# Swapping residues in an antibody against a DUF5615 domain-containing protein

The target is a DUF5615 domain-containing protein from the Bacteroidota/Chlorobiota group: MNFLVDVNLPKHFSFFNHSNFLHLVDINPCMTDEEVWDYALEKGYTILTKDSDFYYKCLKNKVSPKIIQFRLGNVTLKQLHEYFKEHWEELVRQIEQATLVLAERDKLTILV

The starting antibody Fv, with each chain numbered sequentially: VH: QITLKESGPTLVKPTQTLTLTCTVSGFSLTSYAVHWIRQPPGKALEWLGVIYVNGGTKYNAAFMSRLTITKDNSKNQVVLTMNNMDPVDTATYYCARSGSGTFSFGYWGQGTLVTVSS VL: DIQMTQSPSSLSASVGDRVTITCKASQDISNKLAWYQQKPGKAPKLLIYDASSRFTGVPDRFSGSGYGTDFTFTISSLQPEDIATYFCQQNKKRPGTFGQGTKLEIK

A model of the two together, with the target as the first chain:
Amino acid sequence: MNFLVDVNLPKHFSFFNHSNFLHLVDINPCMTDEEVWDYALEKGYTILTKDSDFYYKCLKNKVSPKIIQFRLGNVTLKQLHEYFKEHWEELVRQIEQATLVLAERDKLTILV
Amino acid sequence: QITLKESGPTLVKPTQTLTLTCTVSGFSLTSYAVHWIRQPPGKALEWLGVIYVNGGTKYNAAFMSRLTITKDNSKNQVVLTMNNMDPVDTATYYCARSGSGTFSFGYWGQGTLVTVSS
Amino acid sequence: DIQMTQSPSSLSASVGDRVTITCKASQDISNKLAWYQQKPGKAPKLLIYDASSRFTGVPDRFSGSGYGTDFTFTISSLQPEDIATYFCQQNKKRPGTFGQGTKLEIK
């Protein structure tokens, strides 16, 4: 599974230092949400984002890329690392069978 | 090496259904969308539609009532079905993939001419 | 649908000439314009994407510029193998629409 990392997530984050992650800063940091959406569909990426605009686009469209939206508030890089270390495998497992996962501190919300 | 190749009938009678197959190699249908484009003789190219990696489709509104695109990832095949063919649908039909780093079509099949006549 | 208007419709030039073709979009497409070369009986070849970026393997004599609605494609020094039809495509909005083309001949 390949992930497209939105600009609102850190580029210098060790979980993203693998070939299956592509950060938007490395492509075009000025891509619109429409362009990010189309890129993900065209190239088969799961979108990782903090932005709720992809959640609303997913609800409005029959055809959607897979999306993981993080709703963790303002966290340090250390806190983000701890969250990914604990939850990443579960997030991947859930999004494989779903279209949207809302990732919060203490719960996941799944939209099939 | 990335290749796409269209196959299917070259002659179709009016009202019949056209079925074309695009066979791909050098990339996976789990990694790239595949588009169908046609070119009537002496005229501009027309985008017909796309099948995305996740199997979702989008069609040009002008054709969406009679156009279906499907795929089989394991066979590396994308299938165009177009119902109720008419002589104005005579064209060369191409399948295409976007280039790396762009939405523009960097890779095209050789095309197949489909003639619709009695 | 976004209309793409090319000019000229045909062009005759000598080897070594600078050739310029223009493309106008009916609405703002930012830099989302591609240029293709098509030889008779062959599939199109992508030359330029995002208005000015050369696709892999495309010679330096091919270039593009423009933003918004007005776009230019240039061959800096025409070669005999450049005989073809050239056309633009917008990919800002689906359906991605194509220009009618410019037929380029050598005198």

Every structure and binding outcome here is a computed prediction, and none has been measured.

## Design 1: heavy S100D + F103M

Heavy S100 grazes target K43, while heavy F103 rests against target D38, Y39 and E42. Predicted affinity following these swaps turns out far higher, and both carry forward into the running best.

Heavy M103 covers the same three residues, and D100 has no steady contact. Flexible methionine may fit this helical surface better than a rigid ring, or aspartate may complement the nearby lysine's charge. Neither swap can be credited alone.

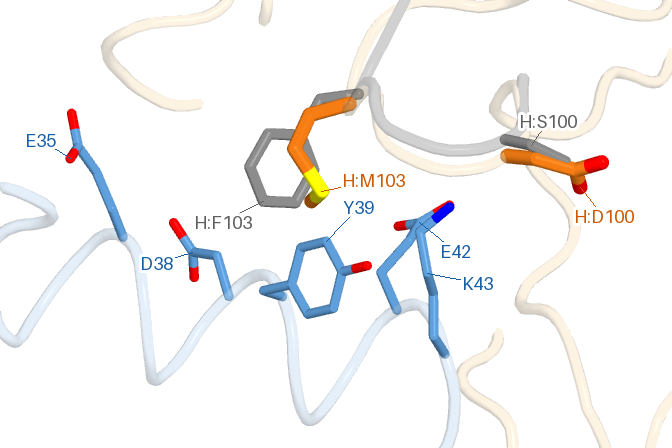
Heavy S100D + F103M beside target E35, D38, Y39, E42 and K43, with old side chains gray, new ones orange and target residues blue. Here and below, any dashes link polar atoms that lie close in one sampled model; the description keeps to bonds found in a majority of the models.

## Design 2: heavy S31D + D100L

Heavy S31 skims target E42, K43 and G44, and heavy D100 has no regular partner. The predicted outcome for binding is a decline.

Neither position gains contacts, while the salt bridge to target E35 passes from light K32 to light K92. An acid near target E42 may be unwelcome, or losing heavy D100 may matter.

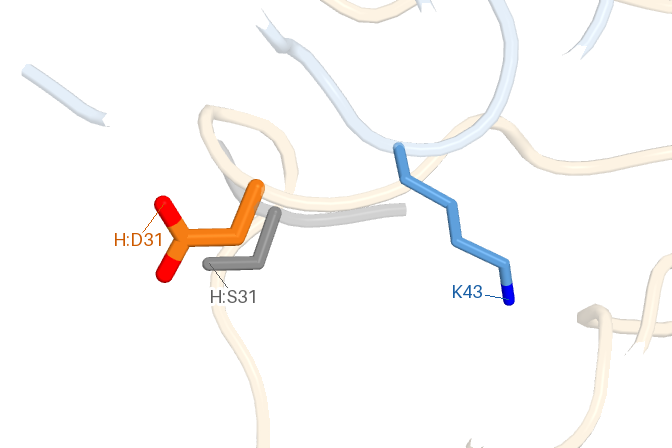
Heavy S31D beside target K43.

## Design 3: heavy Y52F + G99D

Heavy Y52 lies against target L41 and V63, and the backbone of heavy G99 hydrogen-bonds to target K43. Computationally, this design binds far less well than the running best.

Both sets of contacts survive, so they don't explain the drop. The tyrosine hydroxyl may matter, or the loop may need glycine's flexibility.

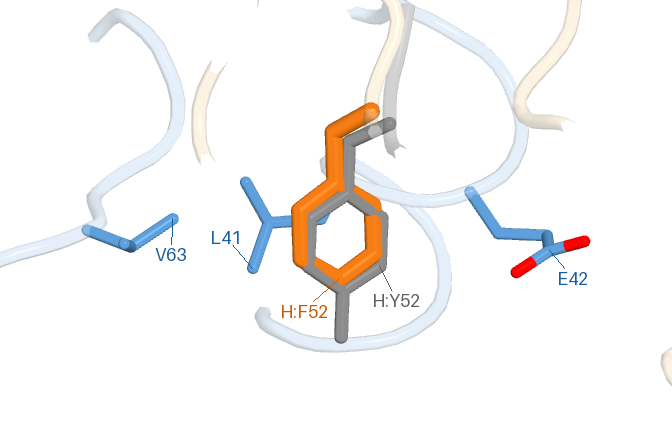
Heavy Y52F with target L41, E42 and V63.

## Design 4: heavy A33Y + S98V

Heavy A33 and S98 both sit against target E42 and hydrogen-bond to it, A33 backbone to backbone. Modelled affinity turns out far lower.

The antibody can no longer be placed reliably on the target. Tyrosine probably crowds a space suited to alanine, and valine lacks serine's hydrogen-bonding hydroxyl.

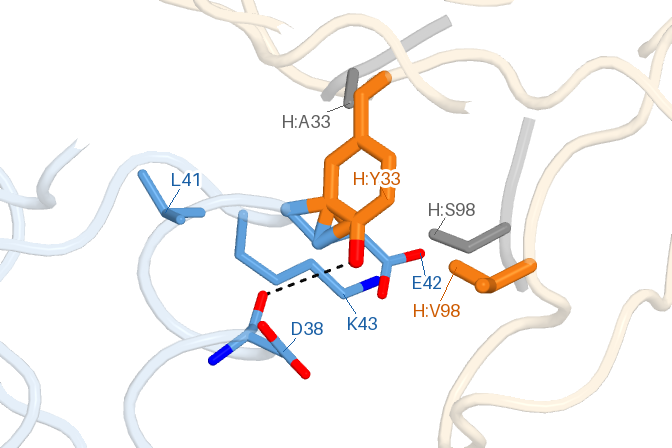
Heavy A33Y + S98V with target D38, L41, E42 and K43.

## Design 5: heavy Y52I + G56Y

Heavy Y52 covers target L41 and V63, while heavy G56 only brushes V63. The expected result for binding is a steep decline.

The pose is too uncertain to read contacts from. Isoleucine may be a poor substitute for a broad ring on this hydrophobic patch, though the added tyrosine could also interfere.

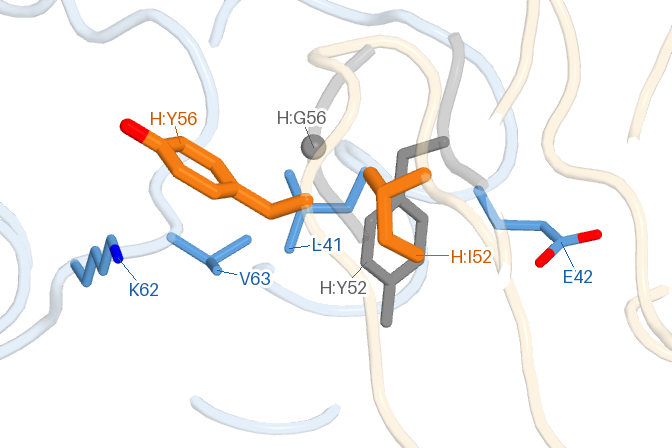
Heavy Y52I + G56Y near target L41, E42, K62 and V63.

## Design 6: heavy H35R + S98N

Heavy H35 and S98 each touch target E42 and hydrogen-bond to it. In the prediction, this binder compares very unfavorably with the running best.

Heavy R35 forms a salt bridge with target E42, but heavy N98 hardly reaches E42 or K43. A charge pair apparently cannot replace the close fit of the original two residues.

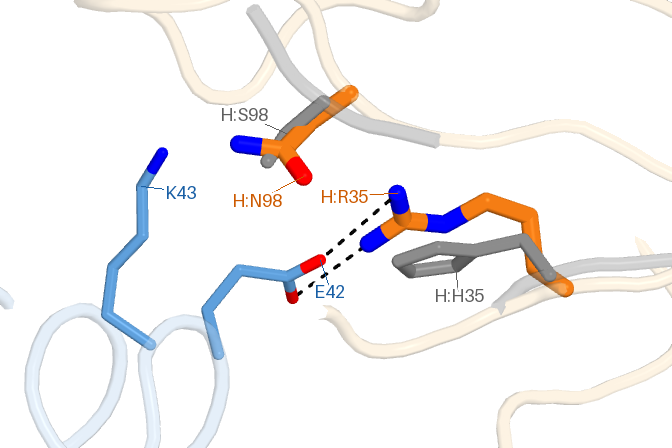
Heavy H35R + S98N with target E42 and K43.

## Design 7: heavy H35N + T102D

Heavy H35 presses against target E42 and hydrogen-bonds to it, while heavy T102 grazes target K43. Computed affinity turns out much lower.

Heavy N35 keeps the hydrogen bond without the packing, and heavy D102 bonds to K43 through its backbone. Heavy Y32 stops packing against K43, and target E35 trades light K32 for K92. Looser packing around the target's glutamate and lysine is a plausible cause.

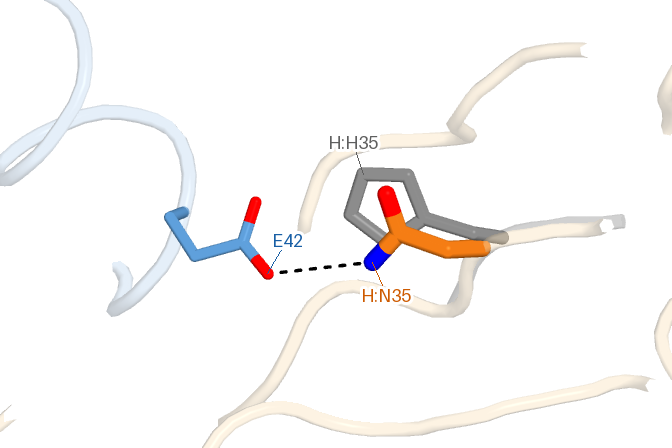
Heavy H35N beside target E42.

## Design 8: heavy A33K + G56I

Heavy A33 nestles against target E42, their backbones bonded, and heavy G56 skims target V63. The predicted outcome is a large decline in binding.

No dependable pose emerges. Lysine might seem a natural partner for glutamate, but position 33 probably lacks room for it. The isoleucine may contribute too.

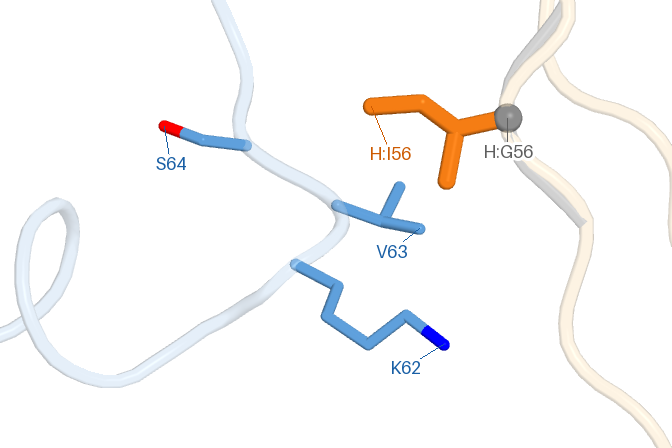
Heavy G56I overlaid on the running best's pose, near target K62, V63 and S64.

## Design 9: heavy S31W + G56Y

Heavy S31 lightly touches target E42, K43 and G44, as heavy G56 does target V63. Computationally, this design binds less well than the running best.

Heavy Y56 now rests on V63, but W31 gains nothing, and light K32 loses its salt bridge with target E35. That loss may outweigh the added packing.

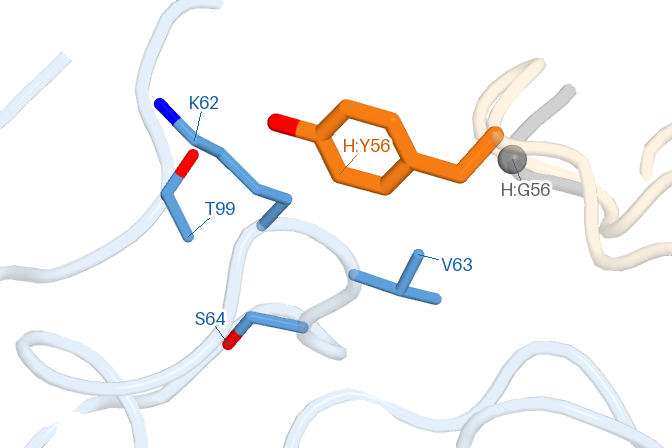
Heavy G56Y with target K62, V63, S64 and T99.

## Design 10: heavy V53L + D100N

Heavy V53 leans on target K43 and G44, while heavy D100 makes no lasting contact. Predicted affinity turns out far lower.

The complex has no trustworthy arrangement. Leucine may be too long for the spot beside target G44, or removing the aspartate's charge may be costly.

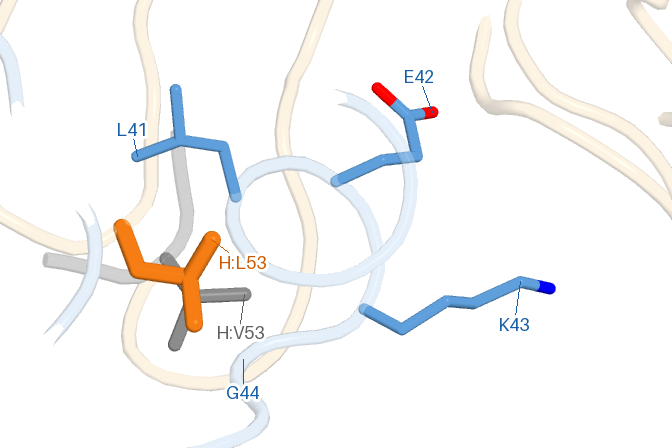
Heavy V53L beside target L41, E42, K43 and G44.

## Design 11: heavy A33W + G101Y

Heavy A33 holds target E42 through packing and a backbone bond, and heavy G101 brushes target K43. The modelled result is a sharp decline in binding.

The pose is again uncertain. Tyrosine, lysine and tryptophan at heavy 33 all accompany this result, which suggests a size limit, although none is tested alone.

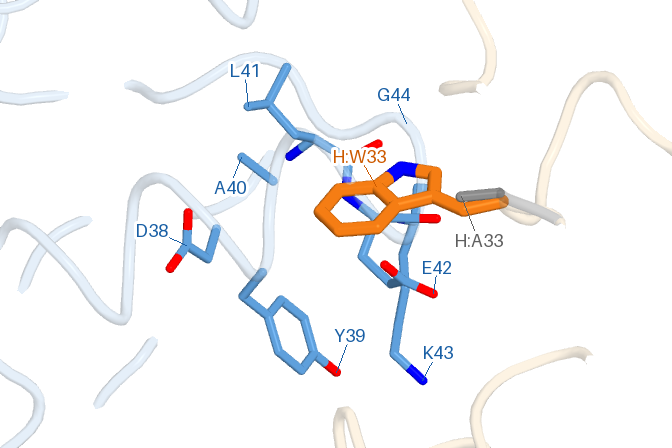
Heavy A33W overlaid on the running best's pose, with target D38 through G44.

## Design 12: heavy H35Y + S98K

Heavy H35 and S98 both offer target E42 a hydrogen bond and close packing. This binder is predicted to compare unfavorably with the running best.

Heavy Y35 preserves both interactions, and heavy K98 lies against E42 and forms a salt bridge. However, heavy A33 loses its packing there, hinting that the larger residues nudge the glutamate out of place.

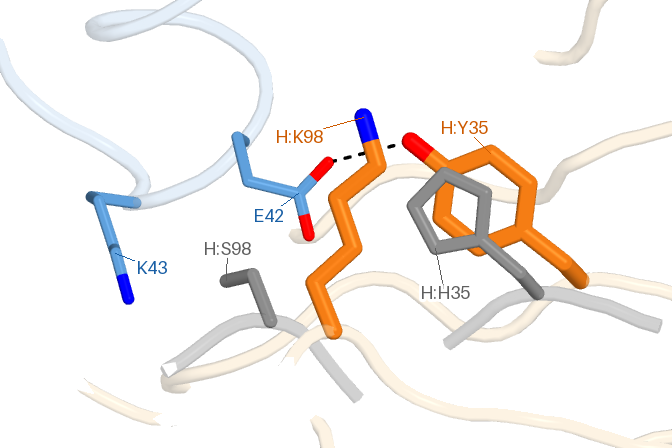
Heavy H35Y + S98K with target E42 and K43.

## Design 13: heavy V53D + N54F

Heavy V53 sits against target K43 and G44, and heavy N54 hydrogen-bonds to the backbone of target S64. Expected affinity turns out much lower.

The prediction settles on no clear pose. Aspartate puts a charge where a nonpolar group packed, and phenylalanine's side chain cannot replace asparagine's hydrogen bond, so either could be responsible.

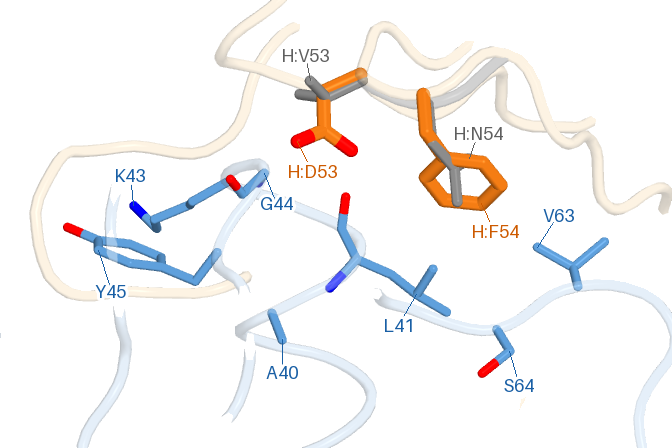
Heavy V53D + N54F overlaid on the running best's pose, near target K43, G44, V63 and S64.

## Design 14: heavy Y32K + Y52S

Heavy Y32 lies against target K43, and heavy Y52 against target L41 and V63. The computed outcome for binding is a severe decline.

The new contacts cannot be read with confidence. Removing both rings probably strips away useful packing, and the new lysine may repel target K43.

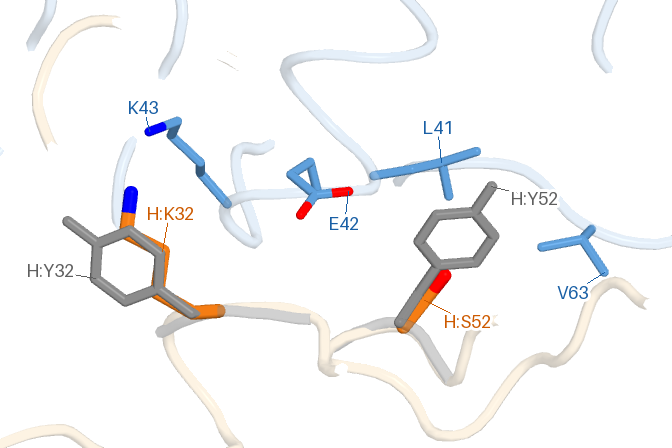
Heavy Y32K + Y52S overlaid on the running best's pose, with target L41, E42, K43 and V63.

## Design 15: heavy S98T + G101I

Heavy S98 touches and hydrogen-bonds to target E42, while heavy G101 just reaches target K43. Computationally, this design binds better than the running best and takes its place, with both swaps carried forward.

Heavy T98 keeps the packing and hydrogen-bonds to both E42 and K43. The backbone of heavy I101 bonds to target Y39, and light K92 replaces K32 opposite target E35. Threonine retains a hydroxyl while adding little bulk, and the two branched residues may steady the loop, but their effects cannot be separated.

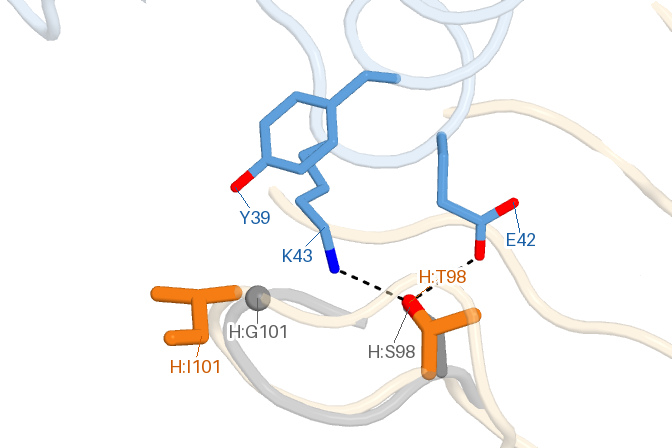
Heavy S98T + G101I with target Y39, E42 and K43.

## Design 16: heavy V50T + T57Q

Heavy V50 grazes target E42, and heavy T57 grazes target V63. Predicted affinity turns out about the same, so neither swap is kept.

Heavy T50 has no steady contact, and Q57 remains marginal. Light R94 moves its salt bridge from target E42 to D38, possibly an even trade.

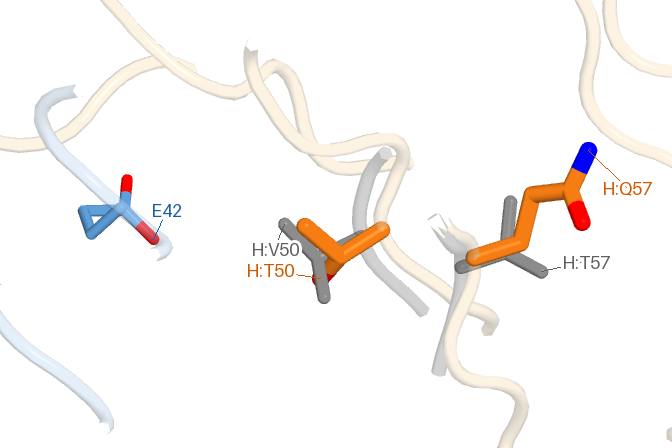
Heavy V50T + T57Q with target E42.

## Design 17: heavy T98L + light R94S

Heavy T98 hydrogen-bonds to target E42 and K43, and light R94 forms a salt bridge with E42. The predicted outcome for binding is a decline.

Heavy L98 touches E42 without those bonds, light S94 has no regular partner, and heavy H35 loses its packing on E42. The glutamate is probably left short of polar partners.

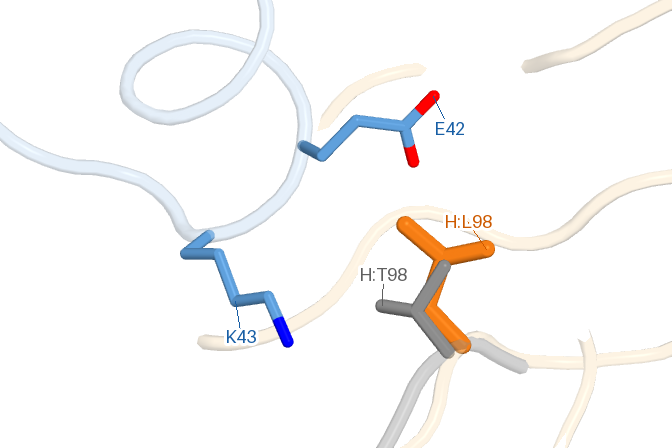
Heavy T98L beside target E42 and K43.

## What this target wants from a binder

The overall best is design 15, carrying heavy S98T + S100D + G101I + F103M. It has a confidently modelled interface and is predicted to bind far better than the starting antibody.

Its sequence: VH: QITLKESGPTLVKPTQTLTLTCTVSGFSLTSYAVHWIRQPPGKALEWLGVIYVNGGTKYNAAFMSRLTITKDNSKNQVVLTMNNMDPVDTATYYCARTGDITMSFGYWGQGTLVTVSS VL: DIQMTQSPSSLSASVGDRVTITCKASQDISNKLAWYQQKPGKAPKLLIYDASSRFTGVPDRFSGSGYGTDFTFTISSLQPEDIATYFCQQNKKRPGTFGQGTKLEIK

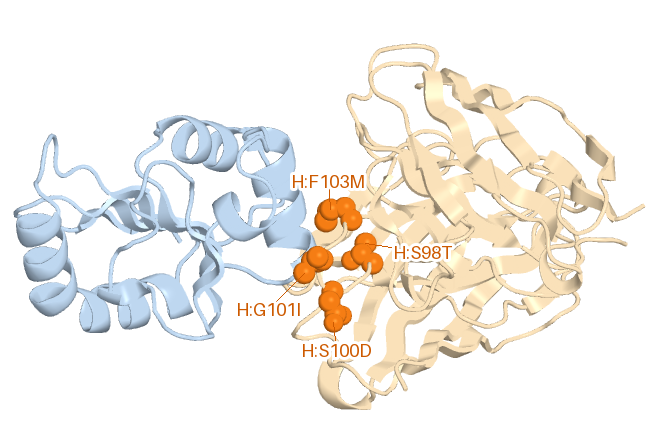
The final complex, with the target pale blue, the antibody pale orange and side chains that differ from the start as orange spheres.

The predictions favor a snug polar pocket around target E42: a small alanine at heavy 33, histidine at heavy 35, a compact hydroxyl-bearing residue at heavy 98 and a salt bridge from light R94. Next door, target K43 meets the ring of heavy Y32 and takes hydrogen bonds from heavy T98 and the backbones of heavy G99, D100 and T102.

Around that center, they favor heavy Y52 over target L41 and V63, compact heavy V53 against target G44, and polar heavy N54 at the backbone of target S64. Along the target helix, flexible heavy M103 covers D38, Y39 and E42, the backbone of heavy I101 bonds to Y39, and a light-chain lysine pairs with E35.

Because the swaps come in pairs, lessons about single positions are inferences. Still, the predictions argue against bulk at heavy 33, replacing the tyrosine at heavy 52 or the valine at heavy 53, and dropping the hydroxyl at heavy 98. They also disfavor long positive side chains at heavy 33, 35 or 98, where fit around target E42 appears to matter more than extra charge.